How does a binder grip a surface where oily side chains lie among polar and charged ones? Burying the former is favorable, but the latter need new partners when they lose their water. A nanobody faced this problem at a site of helices and loops on bovine retinol-binding protein 5. All structures and outcomes here were computed rather than measured, so they are plausible but untested predictions.

Target: PPNLTGYYRFVSQKNLEDYLQALNVNMALRKIALLLKPDKEIDQRGNHMTVKTLSTFRNYVLEFEVGVEFEEDLRTVDGRKCQTIVTWEEEQLVCVQKGEVPNRGWRLWLEEEMLYQEVTARDAVCQCVFRKVK

Starting nanobody: QVQLQESGGGLVQPGGSLRLSCAASGFTFDNYLMSWVRQAPGEGREWVSSIFYNSGKPYYADSVKGRFTIARDNVKNTLYLLMDSLKSDDTAVYYCARDDFDTGETSWGQGTQVTVSS

This is the structural model for those sequences.
């Protein structure tokens, strides 16, 4: 599988507010989220991965084993818990977040120095782009 | 029980200033994100500004940045919005809001009317 280890600085987002609305995130938090430019930090050691989303407002740290289902605590995102599994589909790291919200998950992949993330919930699709800086 | 009571609205000419206040009770004020949201006649609610307790960092909508200042007084349990350089577009009912991260619910005051008219 590809090695995603690195520090990535925010470049852009598209449809983030639609994604947050699909999760029923309240208005103030949605608007604040649109102003944040979170970085990503990824540490990949074989199948053990830590993916950090870092901002001046709040950090989210996800640690998991690829292919092993776990309970994900999303209280700081939308107040929910999910049964989550992350797997490789070719060059993409693919996450399925099973729970109350249908079609919830994300994909991460690296193309040259750019890390792409697609996050989905219900019929919303948000695309985020980050640039590798370390 | 969460209570939010706005005051300080009124009629002001373009270019004028107002200070809105929101008296809060029934919860530990110091631990919550507090916001101002406004609603013009016939329109949806528009987020104006928020201030987070643990950092004290303010956030503003682009439409008010540089003209409005949000502040909080944790001793008096009061949220403020200092509005300068008011425009007719600022005419709206202004609501104080508290967001509960654990439940995802927002608590609202009843609002205070701001009218900017020549």
């Amino acid at each position: 599988p590809p090695n995603l280890t690195g520090y990535y600085r925010f470049v852009s987002q598209k449809n983030l507010e639609d994604y947050l609305q699909a999760l029923n995130v309240n208005m103030a938090l949605r608007k604040i989220a649109l102003l944040l430019k979170p970085d990503k930090e990824i540490d990949q050691r074989g199948n053990h991965m830590t993916v950090k989303t870092l901002s001046t407002f709040r950090n989210y740290v996800l640690e998991f084993e690829v292919g092993v289902e776990f309970e994900e605590d999303l209280r700081t995102v939308d107040g929910r818990k999910c049964q989550t599994i992350v797997t490789w589909e070719e060059e993409q790291l693919v996450c399925v977040q099973k729970g109350e919200v249908p079609n919830r998950g994300w994909r991460l992949w690296l193309e040259e120095e750019m890390l792409y993330q697609e996050v989905t919930a219900r019929d919303a699709v948000c695309q985020c782009v980050f640039r590798k800086v370390k | 029980q969460v209570q939010l009571q706005e005051s300080g609205g009124g009629l002001v000419q373009p270019g004028g200033s107002l200070r809105l206040s929101c008296a809060a009770s029934g919860f530990t004020f110091d631990n919550y994100l507090m916001s101002w949201v406004r609603q013009a006649p016939g329109e949806g609610r528009e987020w104006v500004s928020s201030i987070f307790y643990n950092s004290g960092k303010p956030y503003y909508a682009d439409s008010v940045k540089g003209r409005f200042t949000i502040a909080r007084d944790n001793v008096k349990n009061t949220l403020y919005l200092l509005m300068d350089s008011l425009k007719s577009d600022d005419t709206a009912v202004y609501y104080c809001a508290r967001d509960d991260f654990d439940t995802g619910e927002t608590s609202w005051g009843q609002g205070t009317q701001v009218t900017v008219s020549s």

Numbering is sequential along each chain, not by an antibody scheme. At the start, the binder's framework residue W47 lay against target M27, A28, K31 and L35, and its V37 against M27. In the binder's CDR loops, L33, S50 and Y59 gathered around target I32, F52 and F101 met target F57, and D99 hydrogen-bonded to target N26. Each mutant was made from, and compared with, the template, meaning the best design so far.

The substitution D102Q changed a CDR3 aspartate that had no steady partner on the target. The binder ended up with about the same predicted affinity, and the template stayed. The glutamine only grazed target R75, and binder S50 lost contact with target I32, apparently with little net effect.

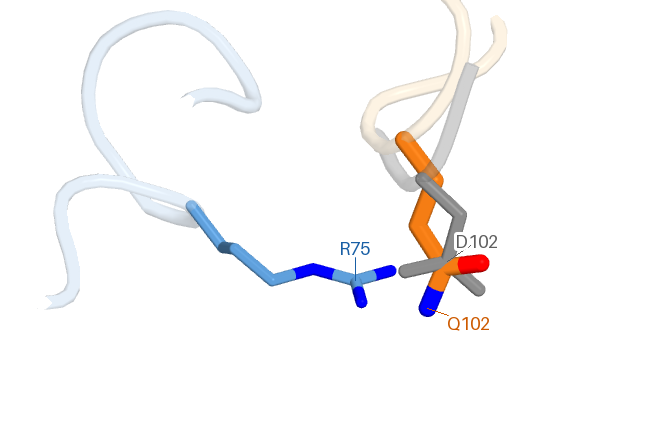
D102Q near target R75, with the old side chain gray, the new one orange and the target's residues blue. In every panel, a dashed line is a polar contact in that particular model; a bond that most other predictions lack is treated as absent in the text.

F52E replaced the CDR2 phenylalanine resting on target F57. This mutant was expected to bind more avidly and became the template. The glutamate still lay against F57, which binder L33 now reached too. A slimmer, polar side chain may have let the target's ring settle better.

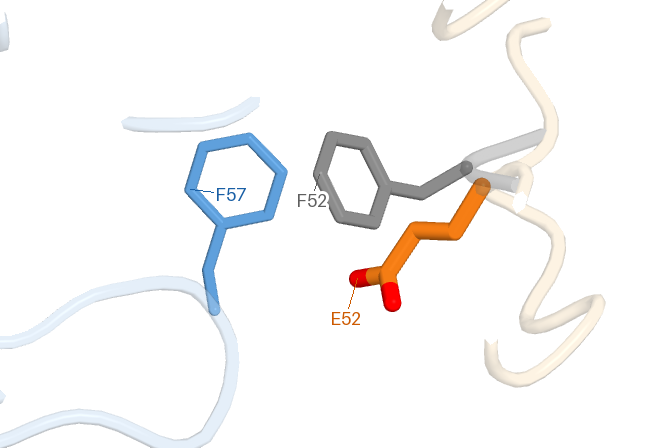
F52E beside target F57.

D100L put leucine in place of a CDR3 aspartate with no lasting target contact. With it, the modelled complex was less stable, so D100 stayed. The leucine merely brushed target N26, and probably added oily surface without burying it.

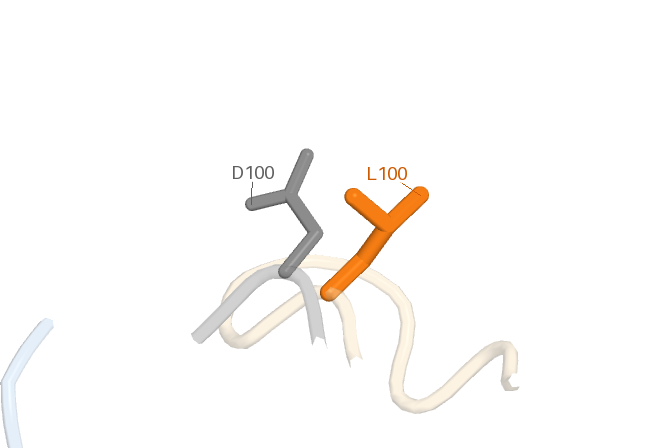
D100L, with no target residue close enough to draw.

D99H exchanged the CDR3 aspartate that hydrogen-bonded to target N26. Predicted binding ended up far worse, and the substitution was dropped. The mutant could not be placed reliably on the target, so its contacts were unknown. Perhaps the ring could not fit where the short carboxylate had.

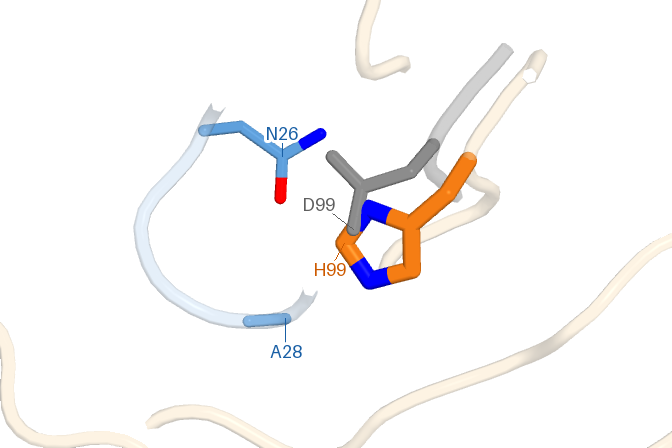
D99H with target N26 and A28.

E52N swapped the glutamate lying against target F57 for a shorter, neutral amide. The mutant was predicted to bind much like the template, which was retained. Asparagine kept the contact and added a hydrogen bond to the F57 backbone, while binder V37 left target M27. A negative charge therefore seemed dispensable here.

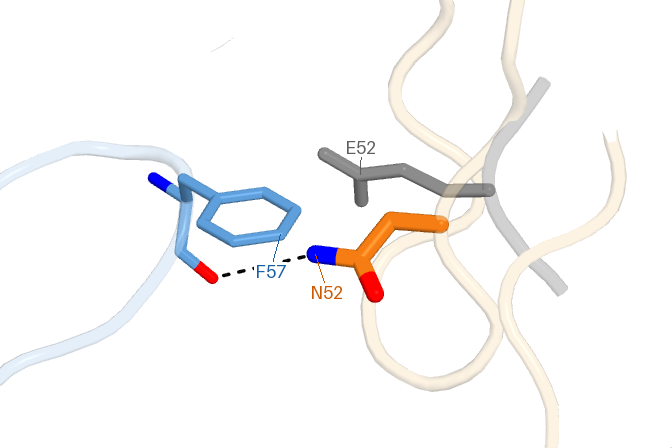
E52N beside target F57.

D102E lengthened the CDR3 aspartate, which by now leaned on target R75. The computed complex was about as stable as before, and D102 remained. Glutamate only skimmed target R75 and G79, so the extra reach apparently bought nothing.

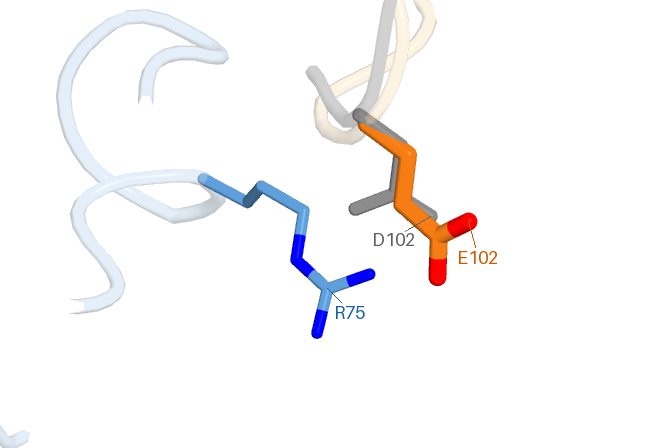
D102E near target R75.

D99L replaced the hydrogen-bond partner of target N26 with a nonpolar side chain of similar shape. The binder came out worse in predicted affinity, so D99 was kept. Leucine nestled against target N26 and L29, but the hydrogen bond was gone, as was another from the binder's G104 backbone to N26. Packing seemingly could not repay an amide for its lost polar partners.

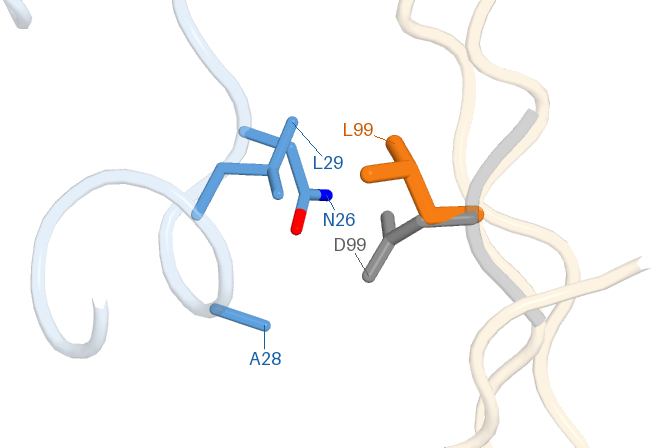
D99L with target N26, A28 and L29.

E105T altered a CDR3 glutamate in glancing contact with target N26. This mutant was expected to bind about as avidly as the template and was not adopted. Threonine touched N26 just as lightly. The contact of binder V37 with target M27 and the bond from binder G104 to N26 both disappeared, suggesting that neither was essential.

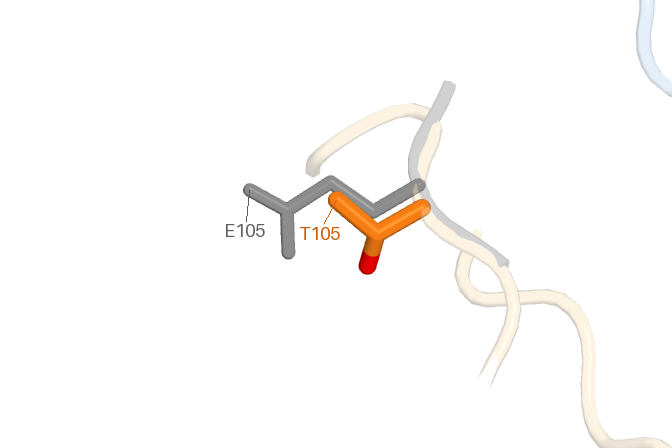
E105T, with no target residue near enough to show.

K57T shortened the CDR2 lysine that hydrogen-bonded to target T56. The complex was about equally stable in the model, leaving the template unchanged. Threonine made no persistent target contact, so the lysine's bond was probably worth little, as is common where water competes.

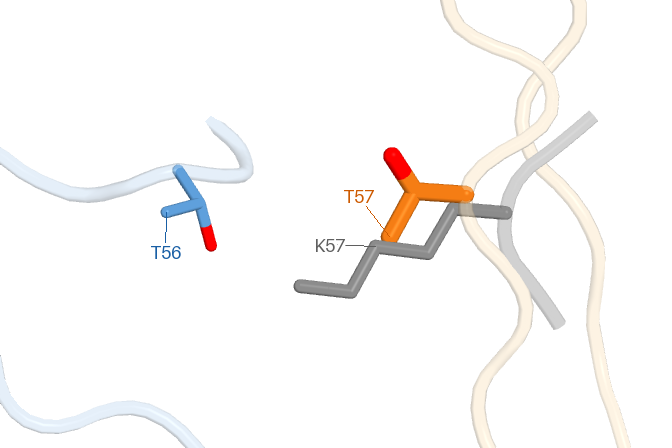
K57T near target T56.

K57R exchanged that same lysine, the partner of target T56, for arginine. The binder ended up with better predicted binding, and this became the template. Arginine lay against T56, while binder V37 lost target M27. The broad, flat guanidinium group may have offered more contact surface than lysine's small tip.

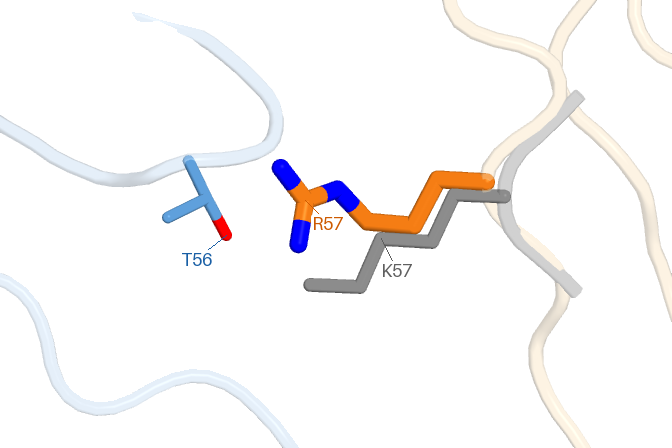
K57R near target T56.

R57D reversed the charge of the binder residue now resting on target T56. The mutant was predicted to bind less avidly, so arginine stayed. Aspartate scarcely reached T56. Lost length was a likely cause, though it could not be separated from the change in charge.

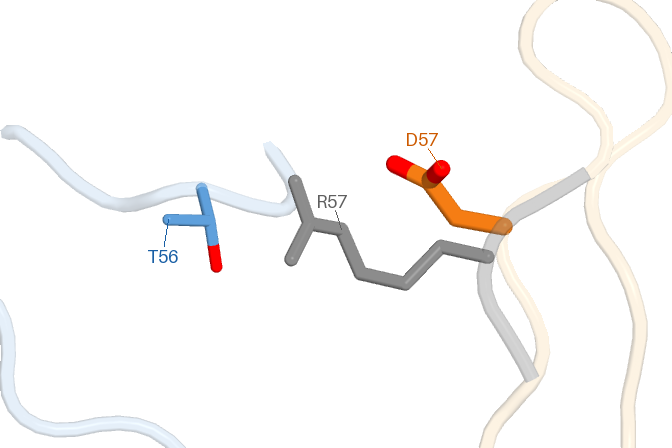
R57D near target T56.

T106Q replaced a CDR3 threonine that hydrogen-bonded to target N26 in this template. The resulting complex was computed to be less stable, and T106 was retained. Glutamine touched N26 without that bond, and binder V37 regained target M27. As with D99L, simple contact seemed a poor substitute for a hydrogen bond to this amide.

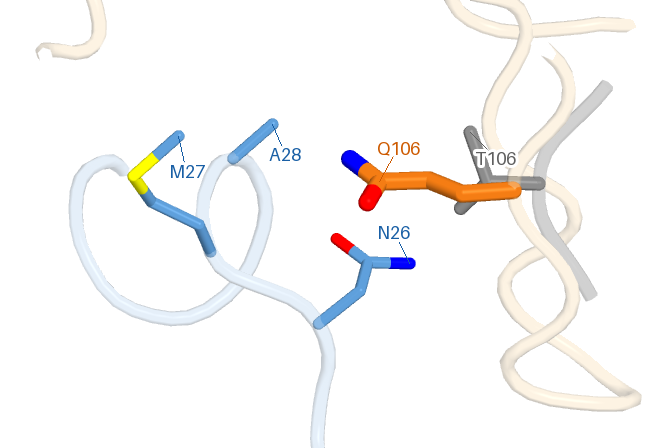
T106Q with target N26, M27 and A28.

E52I put a branched hydrocarbon where glutamate met target F57. Predicted binding turned out worse, and the template stood. Isoleucine also met F57, but binder L33 shifted from F57 to target L29, and binder V37 returned to target M27. Like the original phenylalanine, isoleucine may have kept L33 from the target's ring.

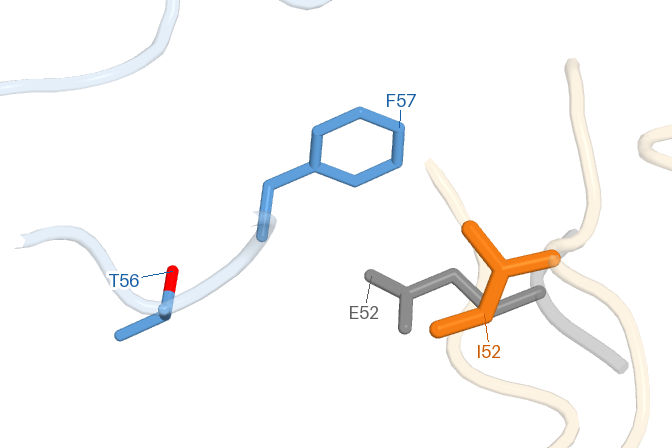
E52I with target T56 and F57.

S50K placed lysine at the small CDR2 serine that sat against target I32. This mutant was expected to bind far less avidly and was discarded. No trustworthy binding geometry emerged. A long, charged side chain probably found neither room nor a partner against this oily helix.

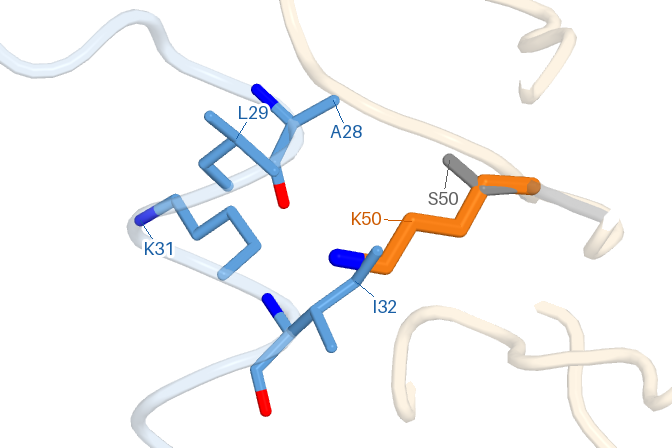
S50K laid onto the template's pose, with target A28, L29, K31 and I32.

G104H gave a side chain to a CDR3 glycine that only brushed target N26. With this substitution the modelled complex was more stable, and it became the template. Histidine hydrogen-bonded to the target backbone at R75 and G79 and rested on target D78. It likely anchored CDR3 to a stretch that had been only lightly engaged.

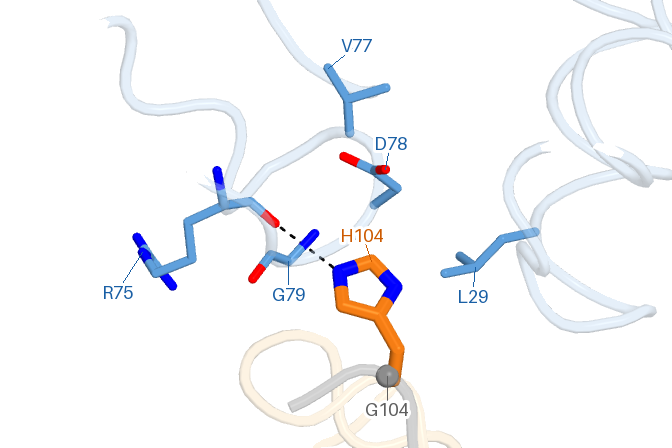
G104H with target L29, R75, V77, D78 and G79.

E52F restored the original phenylalanine in place of the glutamate on target F57. The binder ended up far worse in predicted affinity, so E52 stayed. Phenylalanine still met F57, and binder D99 gained packing against target N26. However, binder L33 moved from F57 to target L29, and binder H104 lost its bond to target G79. The ring apparently disturbed the fit well beyond its own position.

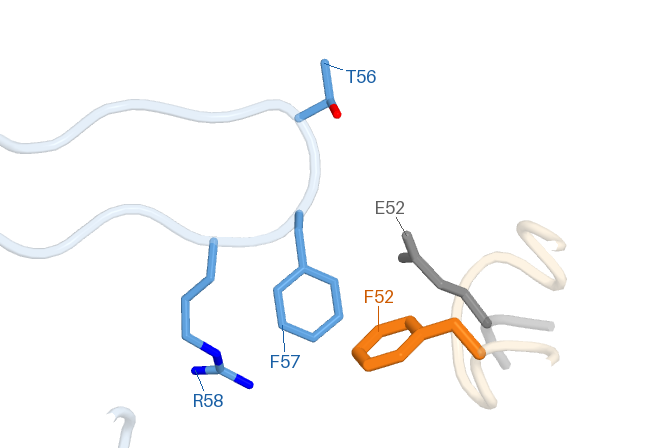
E52F with target T56, F57 and R58.

The best design was F52E/K57R/G104H. It was predicted to bind far better than the starting nanobody, with a confidently modelled interface.

Final nanobody: QVQLQESGGGLVQPGGSLRLSCAASGFTFDNYLMSWVRQAPGEGREWVSSIEYNSGRPYYADSVKGRFTIARDNVKNTLYLLMDSLKSDDTAVYYCARDDFDTHETSWGQGTQVTVSS

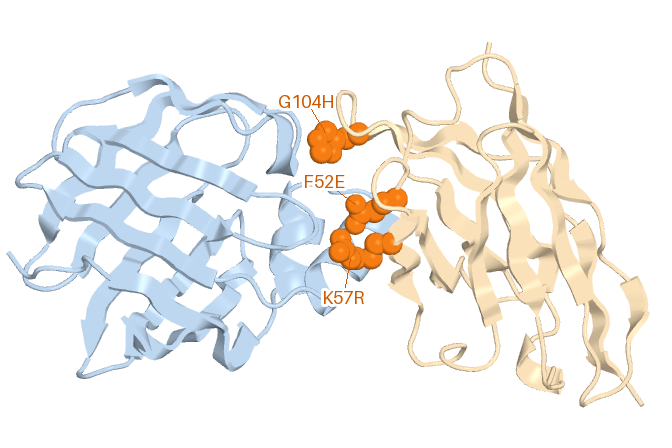
The final complex, with the target pale blue, the binder pale orange and the side chains that differ from the start as orange spheres.

For this target, the predictions favored a hydrophobic center with well-placed polar groups around it. Binder L33, W47, Y59 and F101 covered the target's helical residues from M27 to L35, with L33 and Y59 also reaching target F57. None of these four was substituted, so their importance rested on contacts alone. Around them, the preferred binder residues were a polar glutamate or asparagine at 52 beside target F57, arginine at 57 to reach target T56, whose backbone it finally hydrogen-bonded, and histidine at 104 to bond to the target backbone at R75 and G79. Short hydrogen-bonding side chains were favored near target N26, namely binder D99 and T106, although only D99 held that bond in the final complex. Binder D102 ended in a salt bridge with target R75, but earlier substitutions there and at 105 had made little difference.

The predictions argued against hydrophobic side chains at binder positions 52, 99 and 100, aspartate at 57 and glutamine at 106. Most of all, they disfavored phenylalanine at 52, histidine at 99 and lysine in place of the small serine at 50.